Client: What is the target?

Consultant: A STAS/SEC14 domain-containing protein from a Gammaproteobacteria bacterium, possibly just one domain of it.

Client: Its sequence is: MESFDTGKIHIEPKSDSCIHLSFYTDGEVKEQDIGQIRQYLLQAKGKVTCIVTRDGEYWLSASAQKMLFQQATERVTAVAYVDTNQHQQLLTYHASQTYLSGIHVKSCRTMEHAHHWLKRFGQQ

My starting antibody Fv is: VH: EVQLQQSGAELVKPGASVKLSCTASGFDSDNLQIHWVKQRPEQGLEWIGRIRPYRRRVKYDPKFQGKATITADTSSNAAYLQLSSLTSEDTAVYFCARFLFSEDYWGQGTLVTVSS VL: DIVLTQSPASLAVSLGQRATISCRASESLSSGDERLFHWYQQKPGQPPKLLIYRVSKRASGIPTRFSGSGSRTDFTLTINPVEADDVATYYCQQRGEDRYAFGGGTKLEIK

This is the structural model for those sequences.
Amino acid sequence: MESFDTGKIHIEPKSDSCIHLSFYTDGEVKEQDIGQIRQYLLQAKGKVTCIVTRDGEYWLSASAQKMLFQQATERVTAVAYVDTNQHQQLLTYHASQTYLSGIHVKSCRTMEHAHHWLKRFGQQ
Amino acid sequence: EVQLQQSGAELVKPGASVKLSCTASGFDSDNLQIHWVKQRPEQGLEWIGRIRPYRRRVKYDPKFQGKATITADTSSNAAYLQLSSLTSEDTAVYFCARFLFSEDYWGQGTLVTVSS
Amino acid sequence: DIVLTQSPASLAVSLGQRATISCRASESLSSGDERLFHWYQQKPGQPPKLLIYRVSKRASGIPTRFSGSGSRTDFTLTINPVEADDVATYYCQQRGEDRYAFGGGTKLEIK
């Protein structure tokens, strides 16, 4: 799979079954932006794991959260967020209790910790 | 901890160019987004532009297009600001910054003095 | 593109009094854009310091005598009571997809 950029989110393949999502926009992420992630994931042979980095000051619209929940339960096994401060950790906790509650979610300090944690899901 | 360390002060002649550096430490290098901000003596803050790590996409405030060039080197975890065709209007302190919601990181600033 | 106009340009206030700094946006900010509206404090020889984010939330370590309010086009930073350590220039900022904007600044002095 090739890398792809939505204009708000950069998608970089890390392996056959792991992708990195960089949310770099400052502003609202809408349902149509999540739809582009969905189109990218349709190219994968099965469920994937994701690493997410928070590289902009963004938030998700209500409709984007709803679409993300549906996408994640269908196509994603686990998400590791790379969180660099307590505010980001709270955002990850909120996500895990709401629109990502159907999958495994973890707050990690580094990309290396995220890759390590995600390995447990890649052998299913 | 995150730190942004900037290069030292520059004294340059009109018409020359200068290249300033901003090196980040304490973060993973993959997703470094750096902004540049100008401040002339006794003047306000002016946003110059930003660079993103992937595809090295740069946005500039229109008033700095043609004056400023922002680049990055991910292997050294550094961003650069090049200023061309220097005039007295370019005499200023130049800051690099990483804007992260409730928590910002700023370099110490680099003074550029343009004099004949 | 949004232009931020601060007033006054300078302000002299007695210790213990209230200081009020206004920032006006050239067009009405949506509720989403308001989440990207911030205030900075800058003391001479130092980089700017984040003071208030998302209109009204204090950054880490900022005392409660600093408060922010406003919506749409009109935003206010209030310092009450003013202390000697508050001598600085204050900037509003709006962050956007294509451009960040700063206000022109307000210099606070003690009478």

Where is the site?

Consultant: It spans target loops around Y24 to D26, D55 to E57 and N85, strand residues including H20 and W59, and helical residues including H87. Numbering is sequential along each chain, and binder residues are marked heavy or light. Every structure and effect I describe is a computed prediction, plausible but unverified.

Client: How does binding shift, if at all, with S to N at heavy position 102?

Consultant: Predicted binding shifts sharply downward. The CDR-H3 serine only grazes target H87, yet with asparagine no reliable pose emerges. There may be little room for a larger side chain.

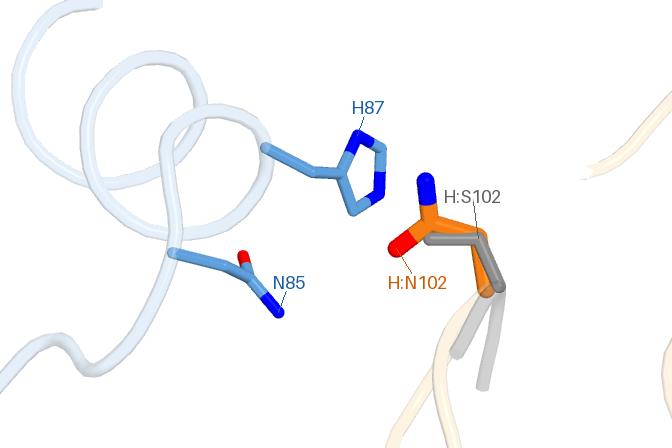
Heavy S to N at position 102 near target N85 and H87, with the old side chain gray, the new orange and target residues blue. Dashes in these pictures mark polar contacts in a single prediction; a bond that most other predictions lack is treated as absent in the text.

Client: Tag G to D at light position 96: better, worse or tie?

Consultant: Much worse, as predicted. This CDR-L3 glycine lightly brushes target D26, and the candidate has no dependable pose. Added bulk or lost backbone freedom could be responsible, perhaps compounded by charge repulsion.

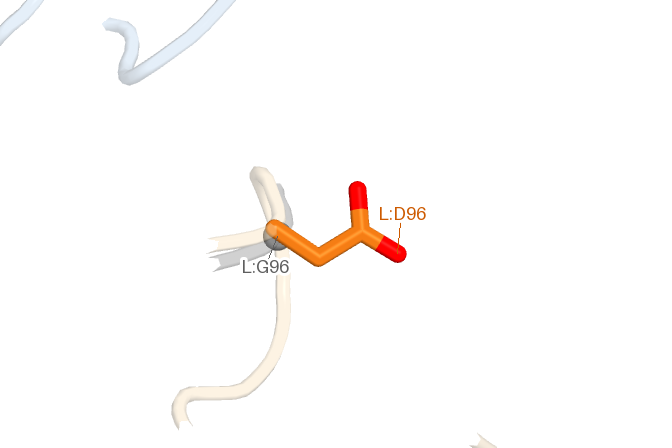
Light G to D at position 96, with no target residue close enough to draw.

Client: Does E to D at light position 97 improve complementarity?

Consultant: Yes, predicted binding improves greatly. The glutamate hydrogen-bonds to target T25, whereas the aspartate pairs backbone to backbone with target D26. Heavy R52 gains a salt bridge to target D5 and heavy Q33 takes over its bond to the target Y24 backbone, though light H38 loses its bond to target E57. The shorter side chain may let CDR-L3 settle closer. This becomes the parent sequence.

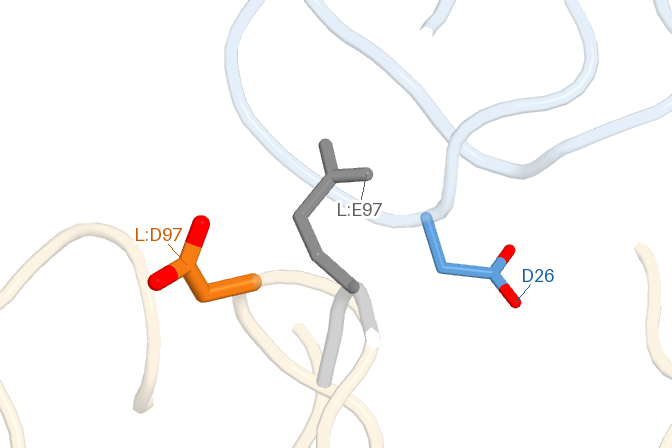
Light E to D at position 97 beside target D26, with the old binder laid onto the new pose.

Client: Suppose we introduce R to S at heavy position 55. What happens?

Consultant: Binding would probably weaken. Neither residue holds a steady target contact from this CDR-H2 position, so the cause is unclear. The losses lie elsewhere, including heavy Y54 against target E12 and heavy F101 against target R54.

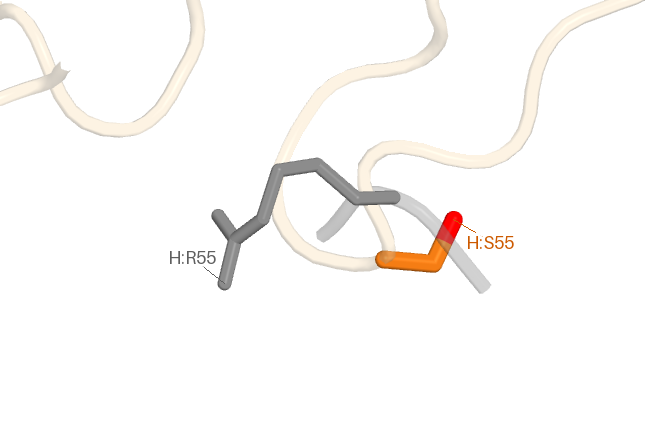
Heavy R to S at position 55, with no target residue within drawing range.

Client: Is F to L at heavy position 101 an upgrade?

Consultant: No, a large predicted downgrade. This CDR-H3 phenylalanine nestles among target R54, G56, E57, Y58, H87, Q88 and L91, while its backbone bonds to E57. Leucine yields no credible pose, suggesting that hydrophobicity alone cannot replace the broad, flat ring.

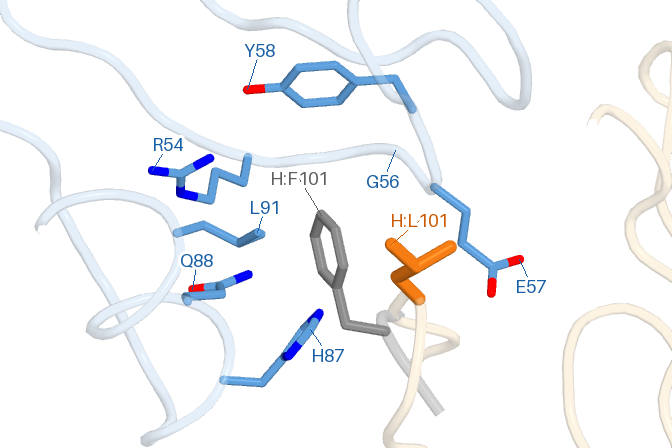
Heavy F to L at position 101 among target R54, G56, E57, Y58, H87, Q88 and L91.

Client: Categorise P to E at heavy position 53: affinity-enhancing, reducing or neutral?

Consultant: Strongly affinity-reducing, by prediction. The proline rests against target D55, and with glutamate the pose is uncertain. The substitution likely loosens CDR-H2 while putting one acid beside another.

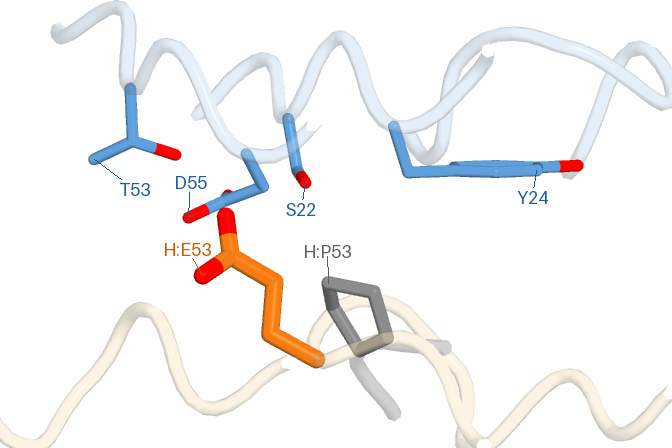
Heavy P to E at position 53, laid onto the earlier pose near target S22, Y24, T53 and D55.

Client: Which way does binding move with G to Y at light position 96?

Consultant: Steeply downward, in the prediction. Glycine's faint touch on target D26 gives way to an unresolved pose. Tyrosine is uncharged, so size or backbone geometry seems a better common explanation here than repulsion.

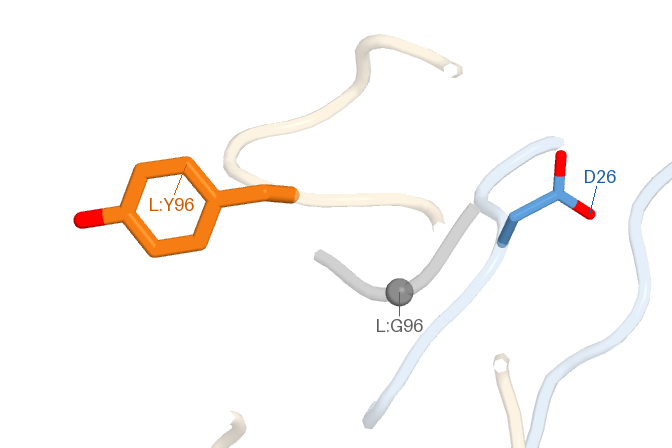
Light G to Y at position 96, laid onto the earlier pose beside target D26.

Client: Better, worse or tie for E to D at heavy position 103?

Consultant: Predicted to be worse. The CDR-H3 glutamate lies against target N85 and hydrogen-bonds to it. Aspartate keeps the charge but no steady contact, probably because it is too short. Heavy R98 also loses its salt bridge to target D55.

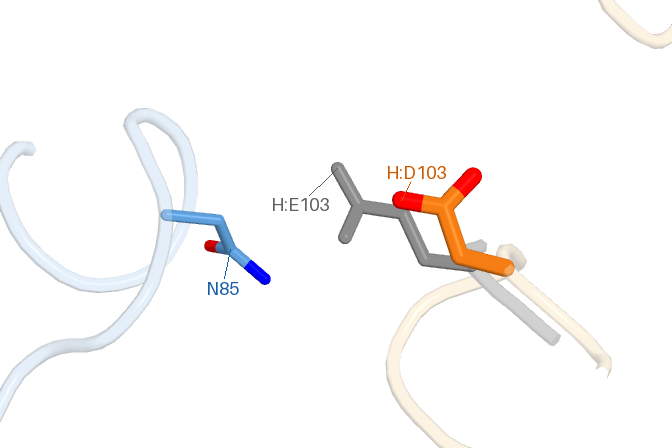
Heavy E to D at position 103 beside target N85.

Client: Does F to R at heavy position 101 improve the fit?

Consultant: No, predicted binding worsens greatly. The ring's extensive contacts, including target Y58, H87 and L91, give way to no trustworthy pose. A flexible, charged chain presumably fills that space poorly, even with acidic target E57 nearby.

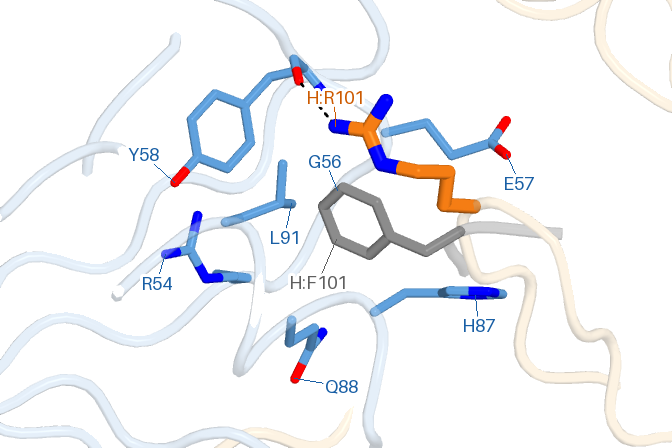
Heavy F to R at position 101 among target R54, G56, E57, Y58, H87, Q88 and L91.

Client: What would L to R at light position 36 do?

Consultant: It would probably weaken binding severely. This CDR-L1 leucine fits against target D26, E57 and W59. Arginine might seem suited to the two acids, but the candidate finds no convincing pose, so compact shape appears to matter more.

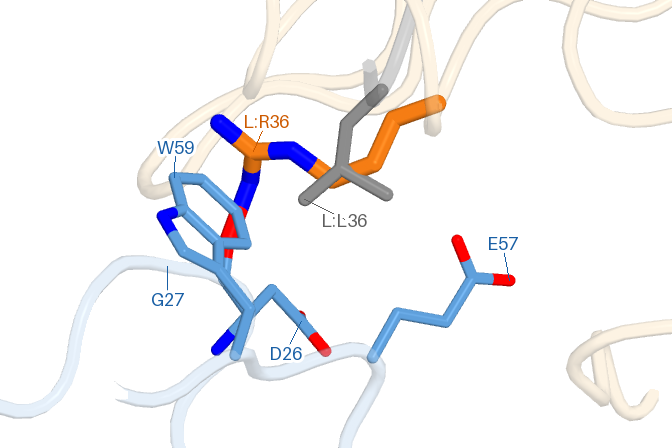
Light L to R at position 36 near target D26, G27, E57 and W59.

Client: Would you call Y to K at heavy position 54 an upgrade?

Consultant: No, a major predicted downgrade. The CDR-H2 tyrosine covers target H10, E12 and H20 and hydrogen-bonds to H20, while lysine makes no lasting contact. Heavy R55 and R57 gain salt bridges to target E12 and D5, but other bridges disappear, and the gains apparently cannot replace the ring.

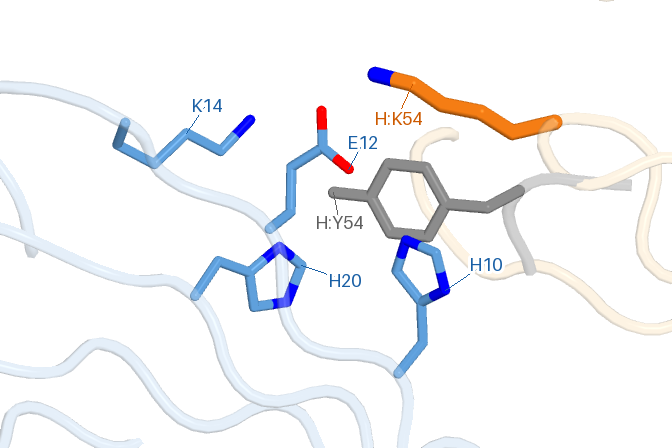
Heavy Y to K at position 54 near target H10, E12, K14 and H20.

Client: Which affinity category fits R to F at light position 35?

Consultant: Affinity-reducing, by a wide predicted margin. The CDR-L1 arginine lies against target W59, which phenylalanine scarcely reaches, and heavy R52 loses its bridge to target D5. Arginine's length and positive charge may suit the tryptophan ring better.

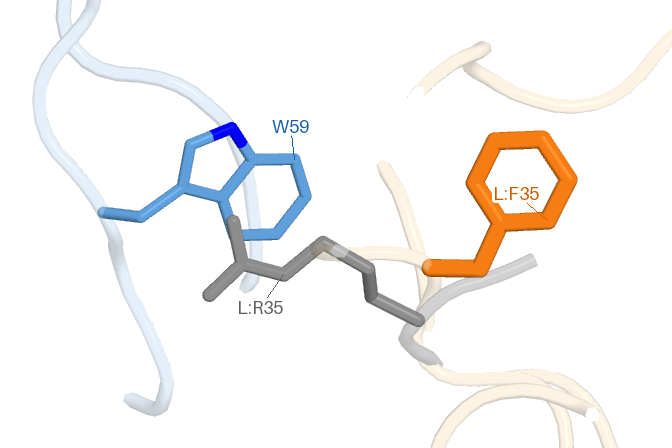
Light R to F at position 35 beside target W59.

Client: How does binding shift with Y to Q at heavy position 54?

Consultant: It is predicted to fall a long way. Glutamine can hydrogen-bond, yet keeps none of tyrosine's steady contacts with target H10, E12 and H20. As with lysine, the missing aromatic surface is the likely cause.

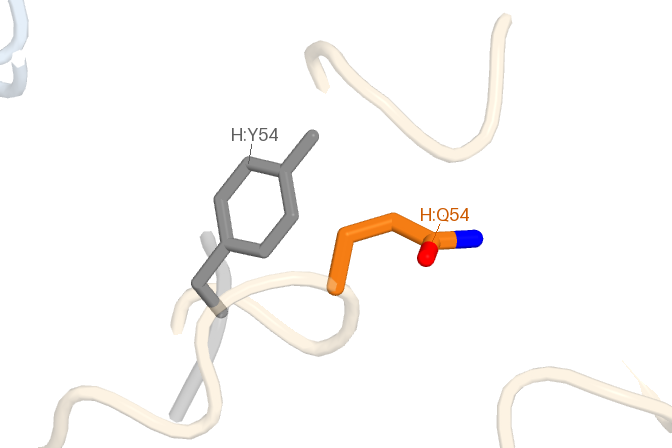
Heavy Y to Q at position 54, with the old binder laid onto the new pose and no target residue near enough to draw.

Client: How would you tag H to E at heavy position 35?

Consultant: Far worse, according to the prediction. The CDR-H1 histidine only skims target D26, and glutamate leaves the pose undetermined. A negative charge near that aspartate is plausibly unwelcome.

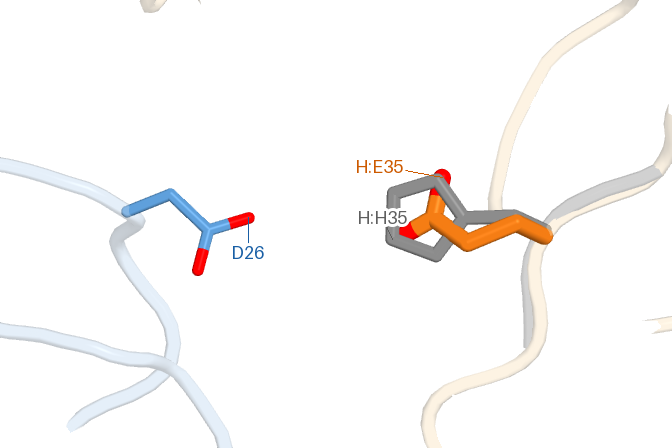
Heavy H to E at position 35, laid onto the earlier pose near target D26.

Client: Is complementarity improved by R to Y at heavy position 52?

Consultant: Yes, predicted binding improves substantially. The CDR-H2 arginine bridges to target D5, and touches and hydrogen-bonds to target Y24. Tyrosine instead lies against target Y24, D55 and G56 and hydrogen-bonds to D26, so its ring seems to tie two target loops together. The pose shifts: heavy R55 and R57 form salt bridges to target E12 and D5, while heavy Q33 loses hydrogen bonds and heavy R98 its bridge. This is the new parent sequence.

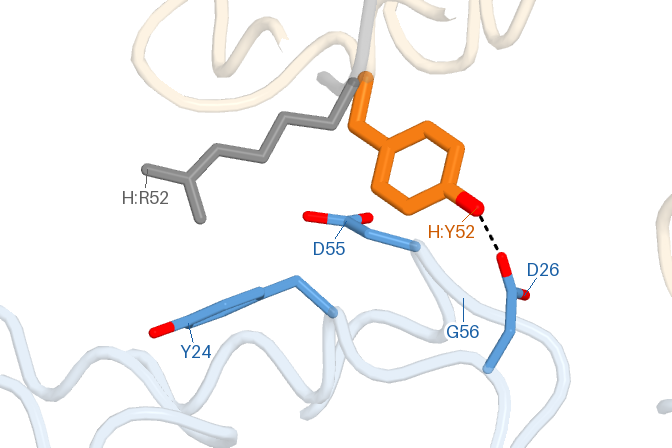
Heavy R to Y at position 52 near target Y24, D26, D55 and G56, with the old binder laid onto the new pose.

Client: Suppose we make L to F at light position 36. What follows?

Consultant: Binding would likely weaken a great deal. Phenylalanine keeps leucine's contacts with target D26, E57 and W59 and adds G27, but heavy Y52 loses target D26, D55 and G56. The extra bulk may disturb the fit across both chains.

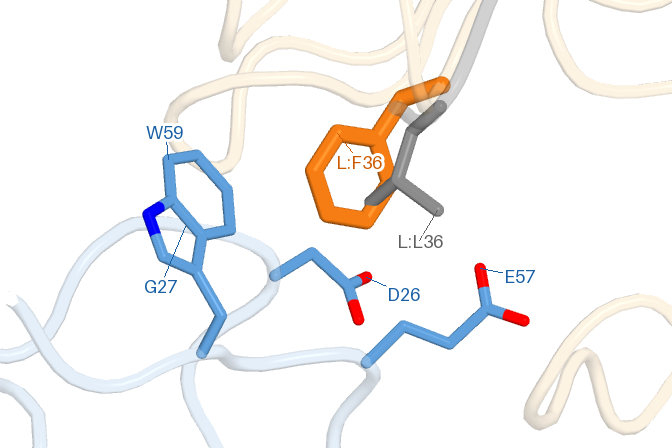
Light L to F at position 36 near target D26, G27, E57 and W59.

Client: Is G to N at light position 96 an upgrade?

Consultant: No, a steep predicted downgrade. Asparagine, like glycine, hardly meets target D26, but heavy Y52 again loses target D26, D55 and G56, and a new bridge from heavy R50 to target D26 does not compensate. This position seems to need glycine's smallness or flexibility.

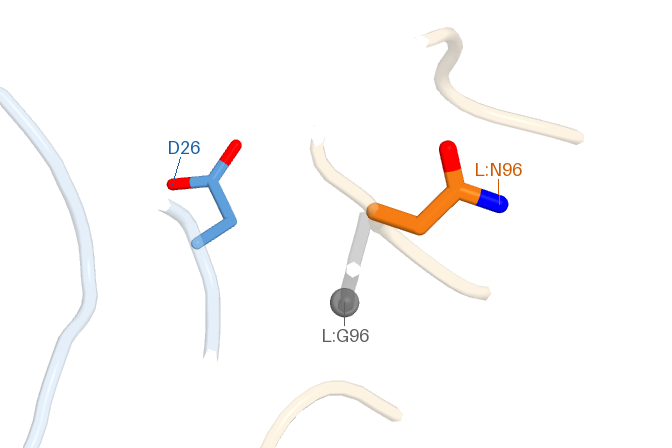
Light G to N at position 96 beside target D26, with the old binder laid onto the new pose.

Client: Which candidate is best overall?

Consultant: The one combining E to D at light position 97 with R to Y at heavy position 52. It has a confidently modelled interface and is predicted to bind far better than the start. Its sequence is: VH: EVQLQQSGAELVKPGASVKLSCTASGFDSDNLQIHWVKQRPEQGLEWIGRIYPYRRRVKYDPKFQGKATITADTSSNAAYLQLSSLTSEDTAVYFCARFLFSEDYWGQGTLVTVSS VL: DIVLTQSPASLAVSLGQRATISCRASESLSSGDERLFHWYQQKPGQPPKLLIYRVSKRASGIPTRFSGSGSRTDFTLTINPVEADDVATYYCQQRGDDRYAFGGGTKLEIK

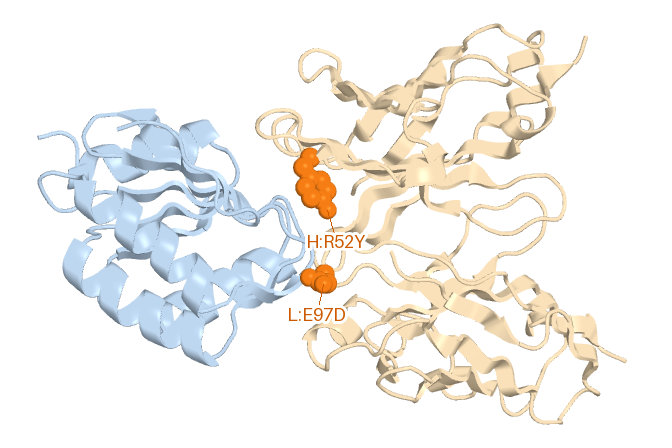
The whole final complex, with the target pale blue, the binder pale orange and side chains that differ from the start as orange spheres.

Client: So what does this target want from a binder?

Consultant: The predictions favor aromatic rings at three heavy positions: F101 between the target's E57 loop and H87 helix, Y52 across target Y24, D55 and G56, and Y54 against target H20. They favor compact light L36 and long, cationic light R35 at target W59, and short light D97 pairing its backbone with target D26. Heavy E103 needs its reach to target N85, while heavy R55 and R57 meet target E12 and D5.

They disfavor enlarging light G96, light L36 or heavy S102, swapping those rings for non-aromatic side chains, and putting acids at heavy positions 35 and 53, near target D26 and D55. Even residues that make little contact can be costly to change.